Reading a nanobody interface on a response regulator receiver domain

The surface this nanobody covers is mostly helical, with a little adjoining loop, and mixes hydrophobic side chains with polar and charged ones. It belongs to a response regulator receiver domain-containing protein from Catalinimonas alkaloidigena. Nothing here has been tested at the bench: the structures and all changes in binding are a model's predictions.

Target sequence: MKKLRTILIIDDDPIFTEMATMIIKHWQLSEHVISALNGKEGLALLQKYCGADPSSLCPDLILLDINMPVMNGFEFLEEFQHLAFVETPQVIVCTSSQELYDLEKVQKLGVIGNMGKPFKPAKLQEIMEAWEHQHNL

Starting nanobody: EVQLVESGGGLVQPGGSLRLSCTASGMISNIFAMGWYRQAPGNQRELAATILSNGKTLYADSVKGRFTISRDKNTVYLQMNSLKPEDTAVYYCHLLLLGPRPDIPDYWGQGTQVTVSS

The predicted pose of the binder on its target:
Amino acid sequence: MKKLRTILIIDDDPIFTEMATMIIKHWQLSEHVISALNGKEGLALLQKYCGADPSSLCPDLILLDINMPVMNGFEFLEEFQHLAFVETPQVIVCTSSQELYDLEKVQKLGVIGNMGKPFKPAKLQEIMEAWEHQHNL
Amino acid sequence: EVQLVESGGGLVQPGGSLRLSCTASGMISNIFAMGWYRQAPGNQRELAATILSNGKTLYADSVKGRFTISRDKNTVYLQMNSLKPEDTAVYYCHLLLLGPRPDIPDYWGQGTQVTVSS
């Protein structure tokens, strides 16, 4: 997979975010990692960094939890679809239990894959390489 | 080839203390995290505490201030003080390694029972 510019982690579990951030930095999977504790904070970061002249902190990948307070992952995805981007971030769903969410609903909202926890860079690489191959990148 | 050996579980009265230990053996390189998950009957396995390779400790809210995790090389310890009946569970040692890029293999112990009952 290509090295990413910025990964945004949207997850209410600070333990997951800390561990994932350390792994991403250790393997140099992305130049930057930013995080939000819920969907509402995630949208605010996208609006802040992803305008007509995007910051280097505008993410090219979002790791999205589904079960979150304030704004859950489904609510985030509905709002995300209405945002305009120079380059649209790709979304991967990360959840502690794949049996607890509706895969069909997630796929209809345009995510490129899903994975469980803990964060596994081999799974991320698999999803990203499959997506890149499908789009001749 | 990686094995985790847990010890220190048992029966204790409410308010008591226990100290769990877990030693990793085999092909151990580049430990990313060692920690303890617990599972009460009928519940999902949940993280209780973990210690990361940079020394940072992370705790579930339900155990903060009562449990202390520490690590010496390939051995992780969990000091459990002020134990409550709610802490009754099987405690599983969990090891995360930094494998060859991009691999992060994980391993689990067989579990040790902690029972807090009068």

Residues are numbered sequentially along each chain, without an antibody numbering scheme. Mutations are always in the binder, and each design is built on and compared with the reference, the best design up to that point.

At the start, the binder's CDR1 places Phe32 against the target's Met19, Met22 and Ile23. CDR2 covers the target's Ile15, Glu18, Met19 and Met22, with framework Leu47 also touching Ile15. CDR3 lies across the target's Ile23, His26, Trp27 and Lys120 to Ala122.

1. What does Pro102→Ile do in CDR3? Result: The design is predicted to bind better and becomes the reference. Proline rests on the target's Pro121 and Ala122. Isoleucine keeps Pro121, reaches Trp27 and Gln125, and forms a backbone-to-backbone hydrogen bond with Ala122. The wider packing, and perhaps the backbone NH that proline lacks, appear to outweigh the loss of the binder's Arg101 packing and hydrogen bond with Trp27.

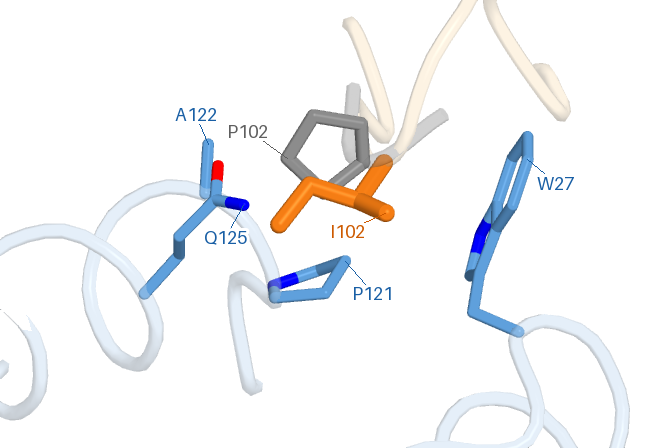
Pro102→Ile beside the target's Trp27, Pro121, Ala122 and Gln125, with the old side chain in gray, the new one in orange and target residues in blue. Each close-up shows one of several predicted models, with close polar atoms joined by dashes; only those that persist from model to model count as bonds in the text.

2. How does Lys56→Ser + Ile102→Lys, in CDR2 and CDR3, compare? Result: Predicted binding is about the same, so the reference stays. Serine replaces lysine's packing and salt bridge at the target's Glu18 with a hydrogen bond, and the binder's Leu52 gains contact with Glu18. Lys102 keeps Trp27, Pro121 and the Ala122 backbone bond, adds Leu29, and hydrogen-bonds to Gln125. Its long carbon chain may stand in for isoleucine, though one mutation could be masking the other.

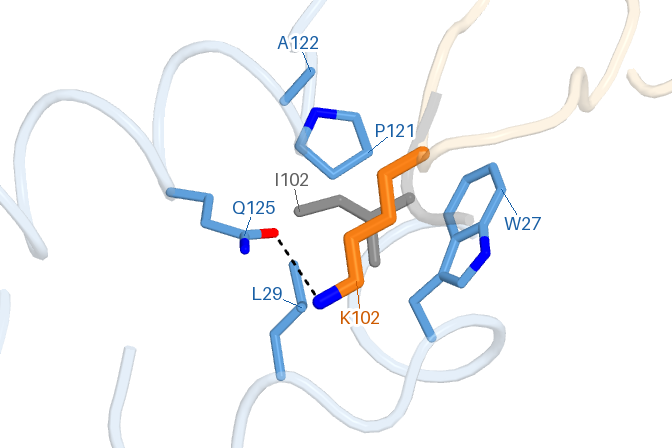
Ile102→Lys with the target's Trp27, Leu29, Pro121, Ala122 and Gln125.

3. What follows from Leu98→Thr in CDR3? Result: This design is predicted to bind worse. Leucine lies against the target's His26, which the shorter, more polar threonine only grazes. The binder's Phe32 picks up His26 but gives up Met19, and its Ile104 loses a backbone hydrogen bond to Lys120. Leucine's bulk probably helps seat the neighboring residues too.

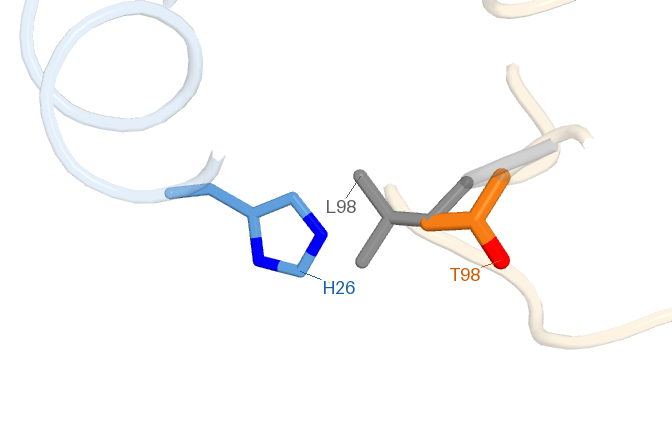
Leu98→Thr with the target's His26.

4. What is the effect of Asp106→Pro, further along CDR3? Result: The variant is predicted to bind far worse. Aspartate forms a salt bridge with the target's Lys120, while with proline the model finds no reliable placement for the binder. Proline removes the charge and also constrains the backbone, so a distorted loop could matter as much as the missing bridge.

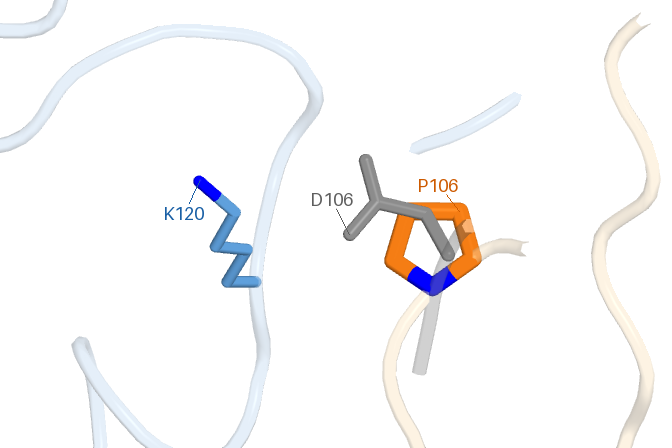
Asp106→Pro with the target's Lys120.

5. How does Leu58→Ile in CDR2 fare? Result: It is predicted to bind far worse. Leucine touches the target's Ile15 and Glu18, whereas isoleucine keeps only Ile15. The two are the same size, but isoleucine branches right next to the backbone, a shape that seems unable to span both residues.

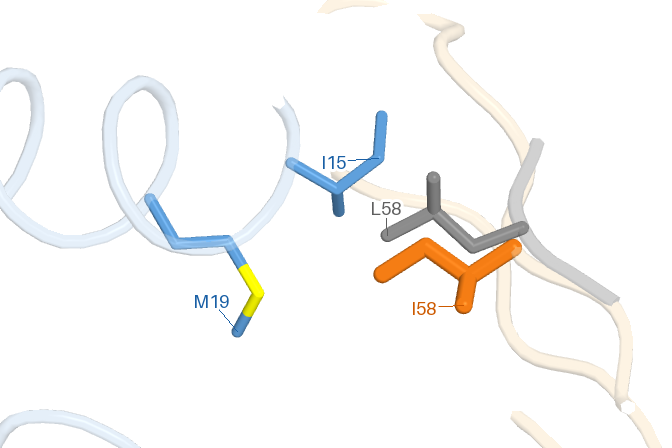
Leu58→Ile with the target's Ile15 and Met19, the old binder laid onto the new pose.

6. And Leu58→Tyr at the same position? Result: With tyrosine the nanobody is predicted to bind better, and this becomes the reference. The ring retains the target's Ile15 and Glu18 and extends to Pro14. Within the binder, Thr50 takes over from Leu47 against Ile15, Leu52 meets Glu18, and Asn54 gains a hydrogen bond to Glu18. A broad, flat side chain appears to cover this helix more fully and settle CDR2 against it.

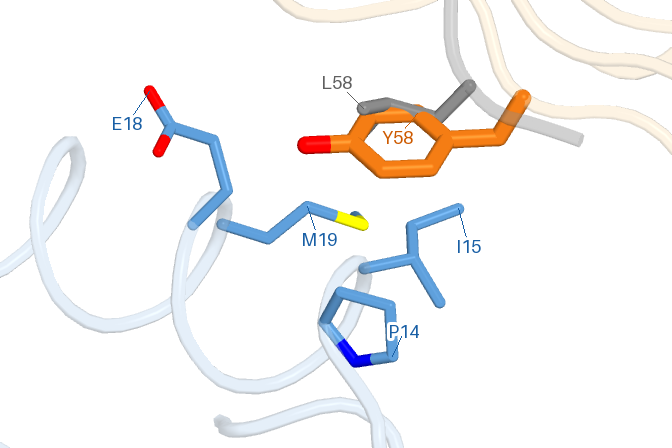
Leu58→Tyr with the target's Pro14, Ile15, Glu18 and Met19.

7. What happens with Ile102→Pro, which restores the starting residue in CDR3? Result: Predicted binding is essentially unchanged, and the reference keeps isoleucine. Here Ile102 touches the target's Trp27, Leu29, Pro121 and Gln125, and proline holds all but Leu29. Alongside Tyr58, proline thus reaches residues it missed at the start, which may explain why isoleucine's earlier advantage fades.

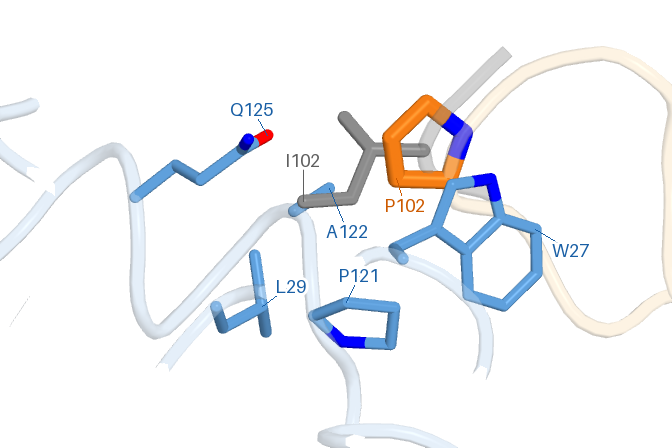
Ile102→Pro with the target's Trp27, Leu29, Pro121, Ala122 and Gln125.

8. What does Leu98→Asn do in CDR3? Result: The design is predicted to bind far worse. Leucine sits against the target's His26, but the asparagine variant has no dependable modelled position, so its contacts cannot be read. Asparagine is roughly leucine's shape but polar. Together with the threonine design, this suggests that the site needs a hydrophobic side chain.

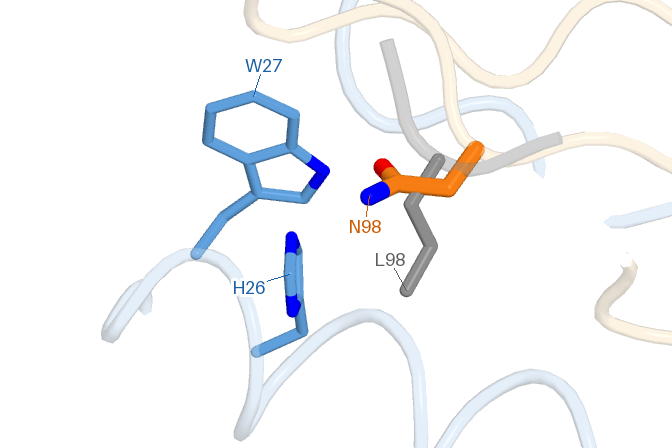
Leu98→Asn with the target's His26 and Trp27.

9. How does Tyr58→Val in CDR2 compare? Result: Valine gives a nanobody that is predicted to bind far worse. Of tyrosine's partners on the target, Pro14 and Glu18 are lost and only Ile15 remains. Like isoleucine, valine branches beside the backbone, and hydrophobicity without reach seems insufficient here.

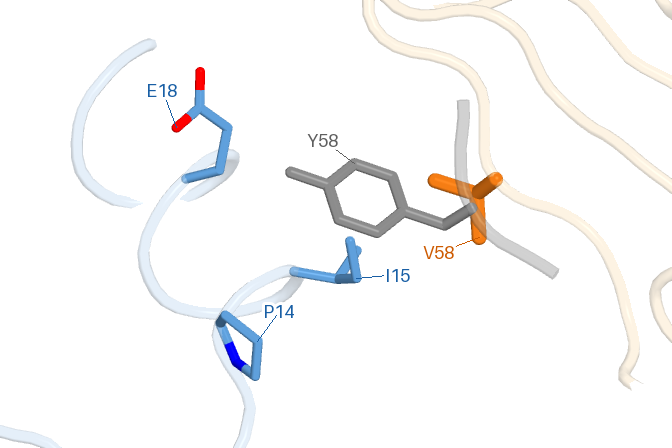
Tyr58→Val with the target's Pro14, Ile15 and Glu18.

10. What comes of Gly99→Pro + Ile102→Pro, both in CDR3? Result: The pair is predicted to bind far worse. Position 99 only brushes the target's Trp27 before and after, while Pro102 keeps Trp27 and Pro121 but loses Leu29 and Gln125. Ile102→Pro alone is neutral on this reference, which points to Gly99→Pro, by itself or in combination. The loop may need a backbone shape that glycine allows and proline forbids.

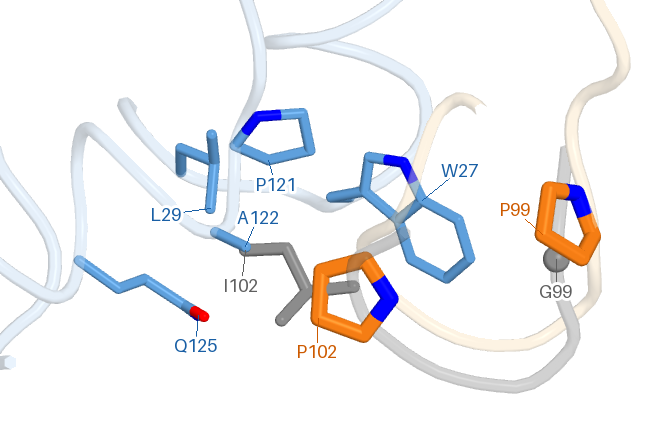
Ile102→Pro and Gly99→Pro with the target's Trp27, Leu29, Pro121, Ala122 and Gln125.

11. What is the effect of Lys56→Met in CDR2? Result: This variant is predicted to bind far worse. Methionine still lies against the target's Glu18 but cannot make lysine's salt bridge. Serine, tolerated as part of design 2, offers a hydrogen bond instead. The likely lesson is that the carboxylate needs a polar partner here, whether charged or not.

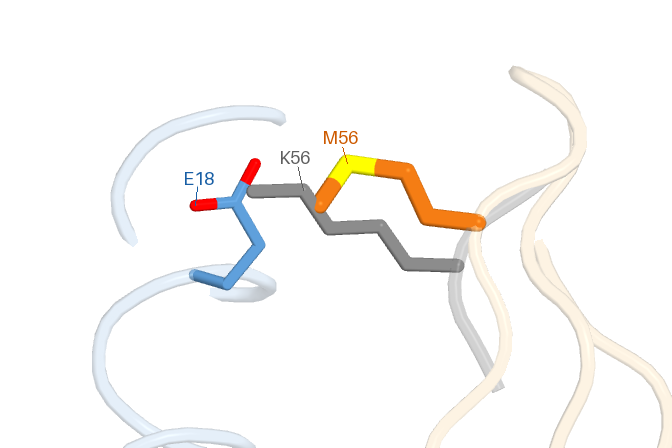
Lys56→Met with the target's Glu18.

12. How does Asn54→Asp, also in CDR2, fare? Result: It is predicted to bind worse. Both side chains touch the target's Met22, but asparagine donates a hydrogen bond to Glu18, whereas aspartate puts a negative charge beside it. With shape nearly unchanged, trading that bond for repulsion is the probable cause.

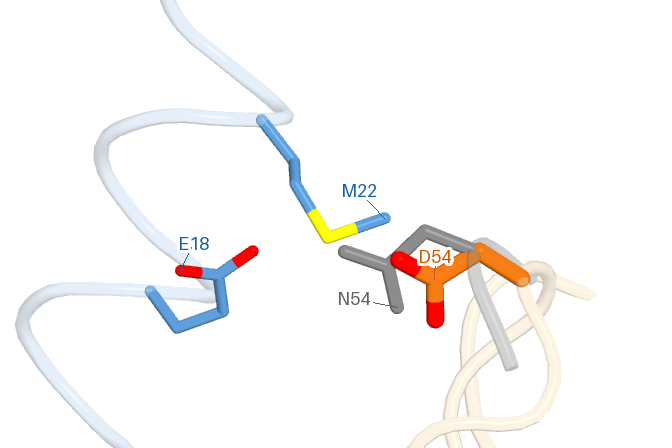
Asn54→Asp with the target's Glu18 and Met22.

13. What follows from Phe32→Arg in CDR1? Result: The arginine design is predicted to bind far worse. Phenylalanine nestles against the target's Met19, Met22 and Ile23, and without it the model cannot place the binder with confidence. This hydrophobic patch presumably suits an aromatic ring and offers nothing to compensate for burying a charge.

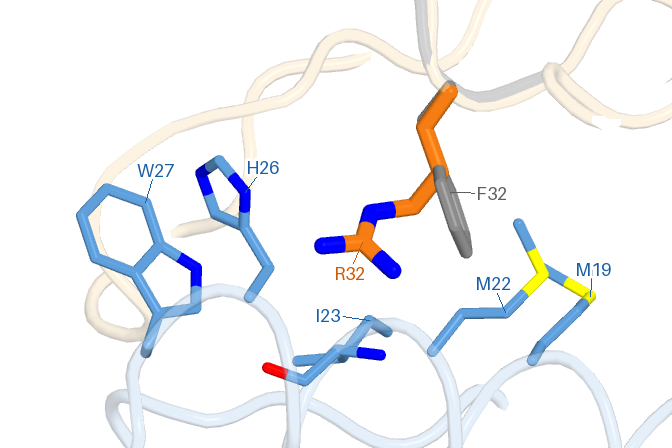
Phe32→Arg with the target's Met19, Met22, Ile23, His26 and Trp27, the variant laid onto the earlier design's pose.

14. What does Tyr58→Phe + Arg101→Lys do, in CDR2 and CDR3? Result: The combination is predicted to bind better and becomes the reference. Phenylalanine covers the target's Pro14, Ile15 and Glu18 just as tyrosine does, so the hydroxyl looks dispensable. Lys101, like arginine, scarcely meets Trp27, and the binder's Thr50 loses contact with Ile15. The contacts do not explain the gain, and neither mutation can be credited alone.

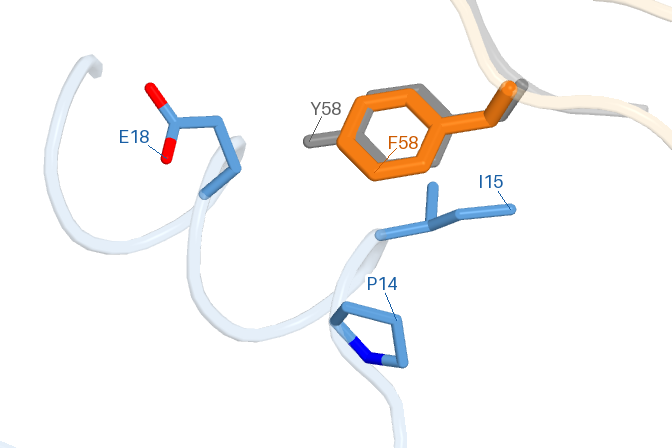
Tyr58→Phe with the target's Pro14, Ile15 and Glu18.

15. How does Phe58→Leu + Ile102→Leu, in CDR2 and CDR3, compare? Result: This design is predicted to bind worse. Leu58 keeps the target's Ile15 and Glu18 but falls short of Pro14. The binder's Leu47 returns to Ile15, and its Asn54 loses the hydrogen bond to Glu18. Leu102 keeps Trp27, Pro121 and Gln125 while exchanging Leu29 for Ala122. The CDR2 losses look more serious, but this design cannot separate the mutations.

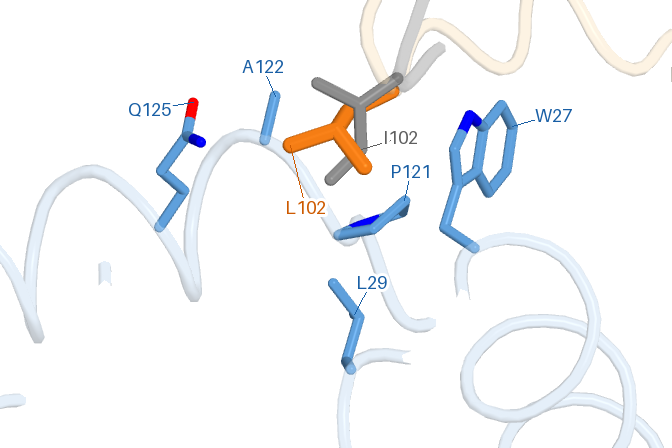
Ile102→Leu with the target's Trp27, Leu29, Pro121, Ala122 and Gln125.

16. What happens with Phe58→Leu alone? Result: The nanobody is predicted to bind far worse. Contact with the target's Pro14 goes again, and both Leu52 and Asn54 of the binder lose their hold on Glu18. Regaining the binder's Leu47 contact with Ile15 and its Asp106 salt bridge with Lys120 does not compensate. The missing ring therefore probably explains the decline in design 15, where Leu102 may even soften it.

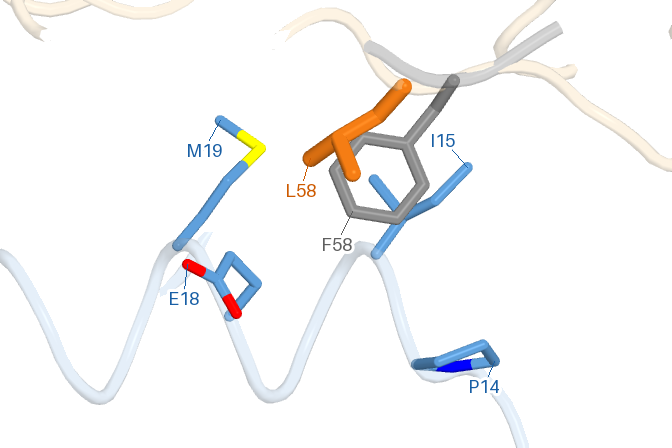
Phe58→Leu with the target's Pro14, Ile15, Glu18 and Met19.

The best design overall is design 14, which differs from the start by Leu58→Phe + Arg101→Lys + Pro102→Ile. It is predicted to bind far better than the starting nanobody, and its interface is modelled with confidence.

Final nanobody: EVQLVESGGGLVQPGGSLRLSCTASGMISNIFAMGWYRQAPGNQRELAATILSNGKTFYADSVKGRFTISRDKNTVYLQMNSLKPEDTAVYYCHLLLLGPKIDIPDYWGQGTQVTVSS

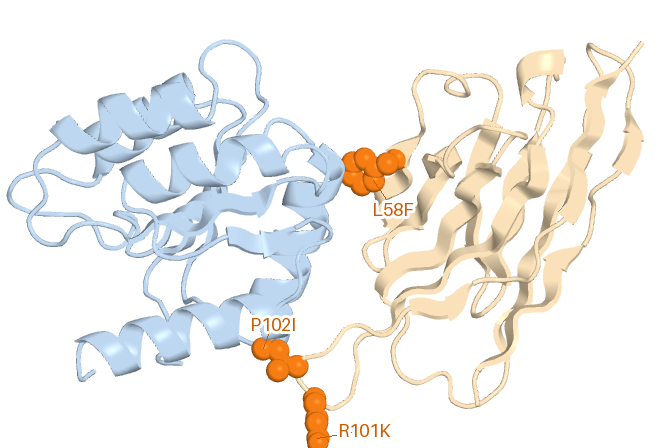
The whole final complex, with the target in pale blue, the binder in pale orange and the side chains that differ from the start as orange spheres.

For this target, the predictions favor hydrophobic cover over the helical surface and polar partners around its Glu18. At binder position 58 they favor an aromatic ring spanning the target's Pro14, Ile15 and Glu18, with leucine poorer and isoleucine and valine to be avoided. The binder's Phe32 and Leu52, the latter never varied, cover the target's Met19 and Met22. Toward Glu18, binder positions 54 and 56 are best served by hydrogen-bond donors such as asparagine and lysine.

In CDR3, the predictions favor Leu98 against the target's His26 and Trp27, and a side chain at 102 that lies across Trp27 and Pro121. Isoleucine does this well, though the position is fairly tolerant. The binder's Ile104, also never varied, packs against the target's Ile23, Trp27 and Pro121. The changes to avoid are arginine at 32, an acid at 54, a purely hydrophobic residue at 56, small polar residues at 98, and proline at 106 or, probably, at 99. The salt bridge to the target's Lys120 is absent from the final model, so it appears to matter less than the aromatic packing and the bonds to Glu18.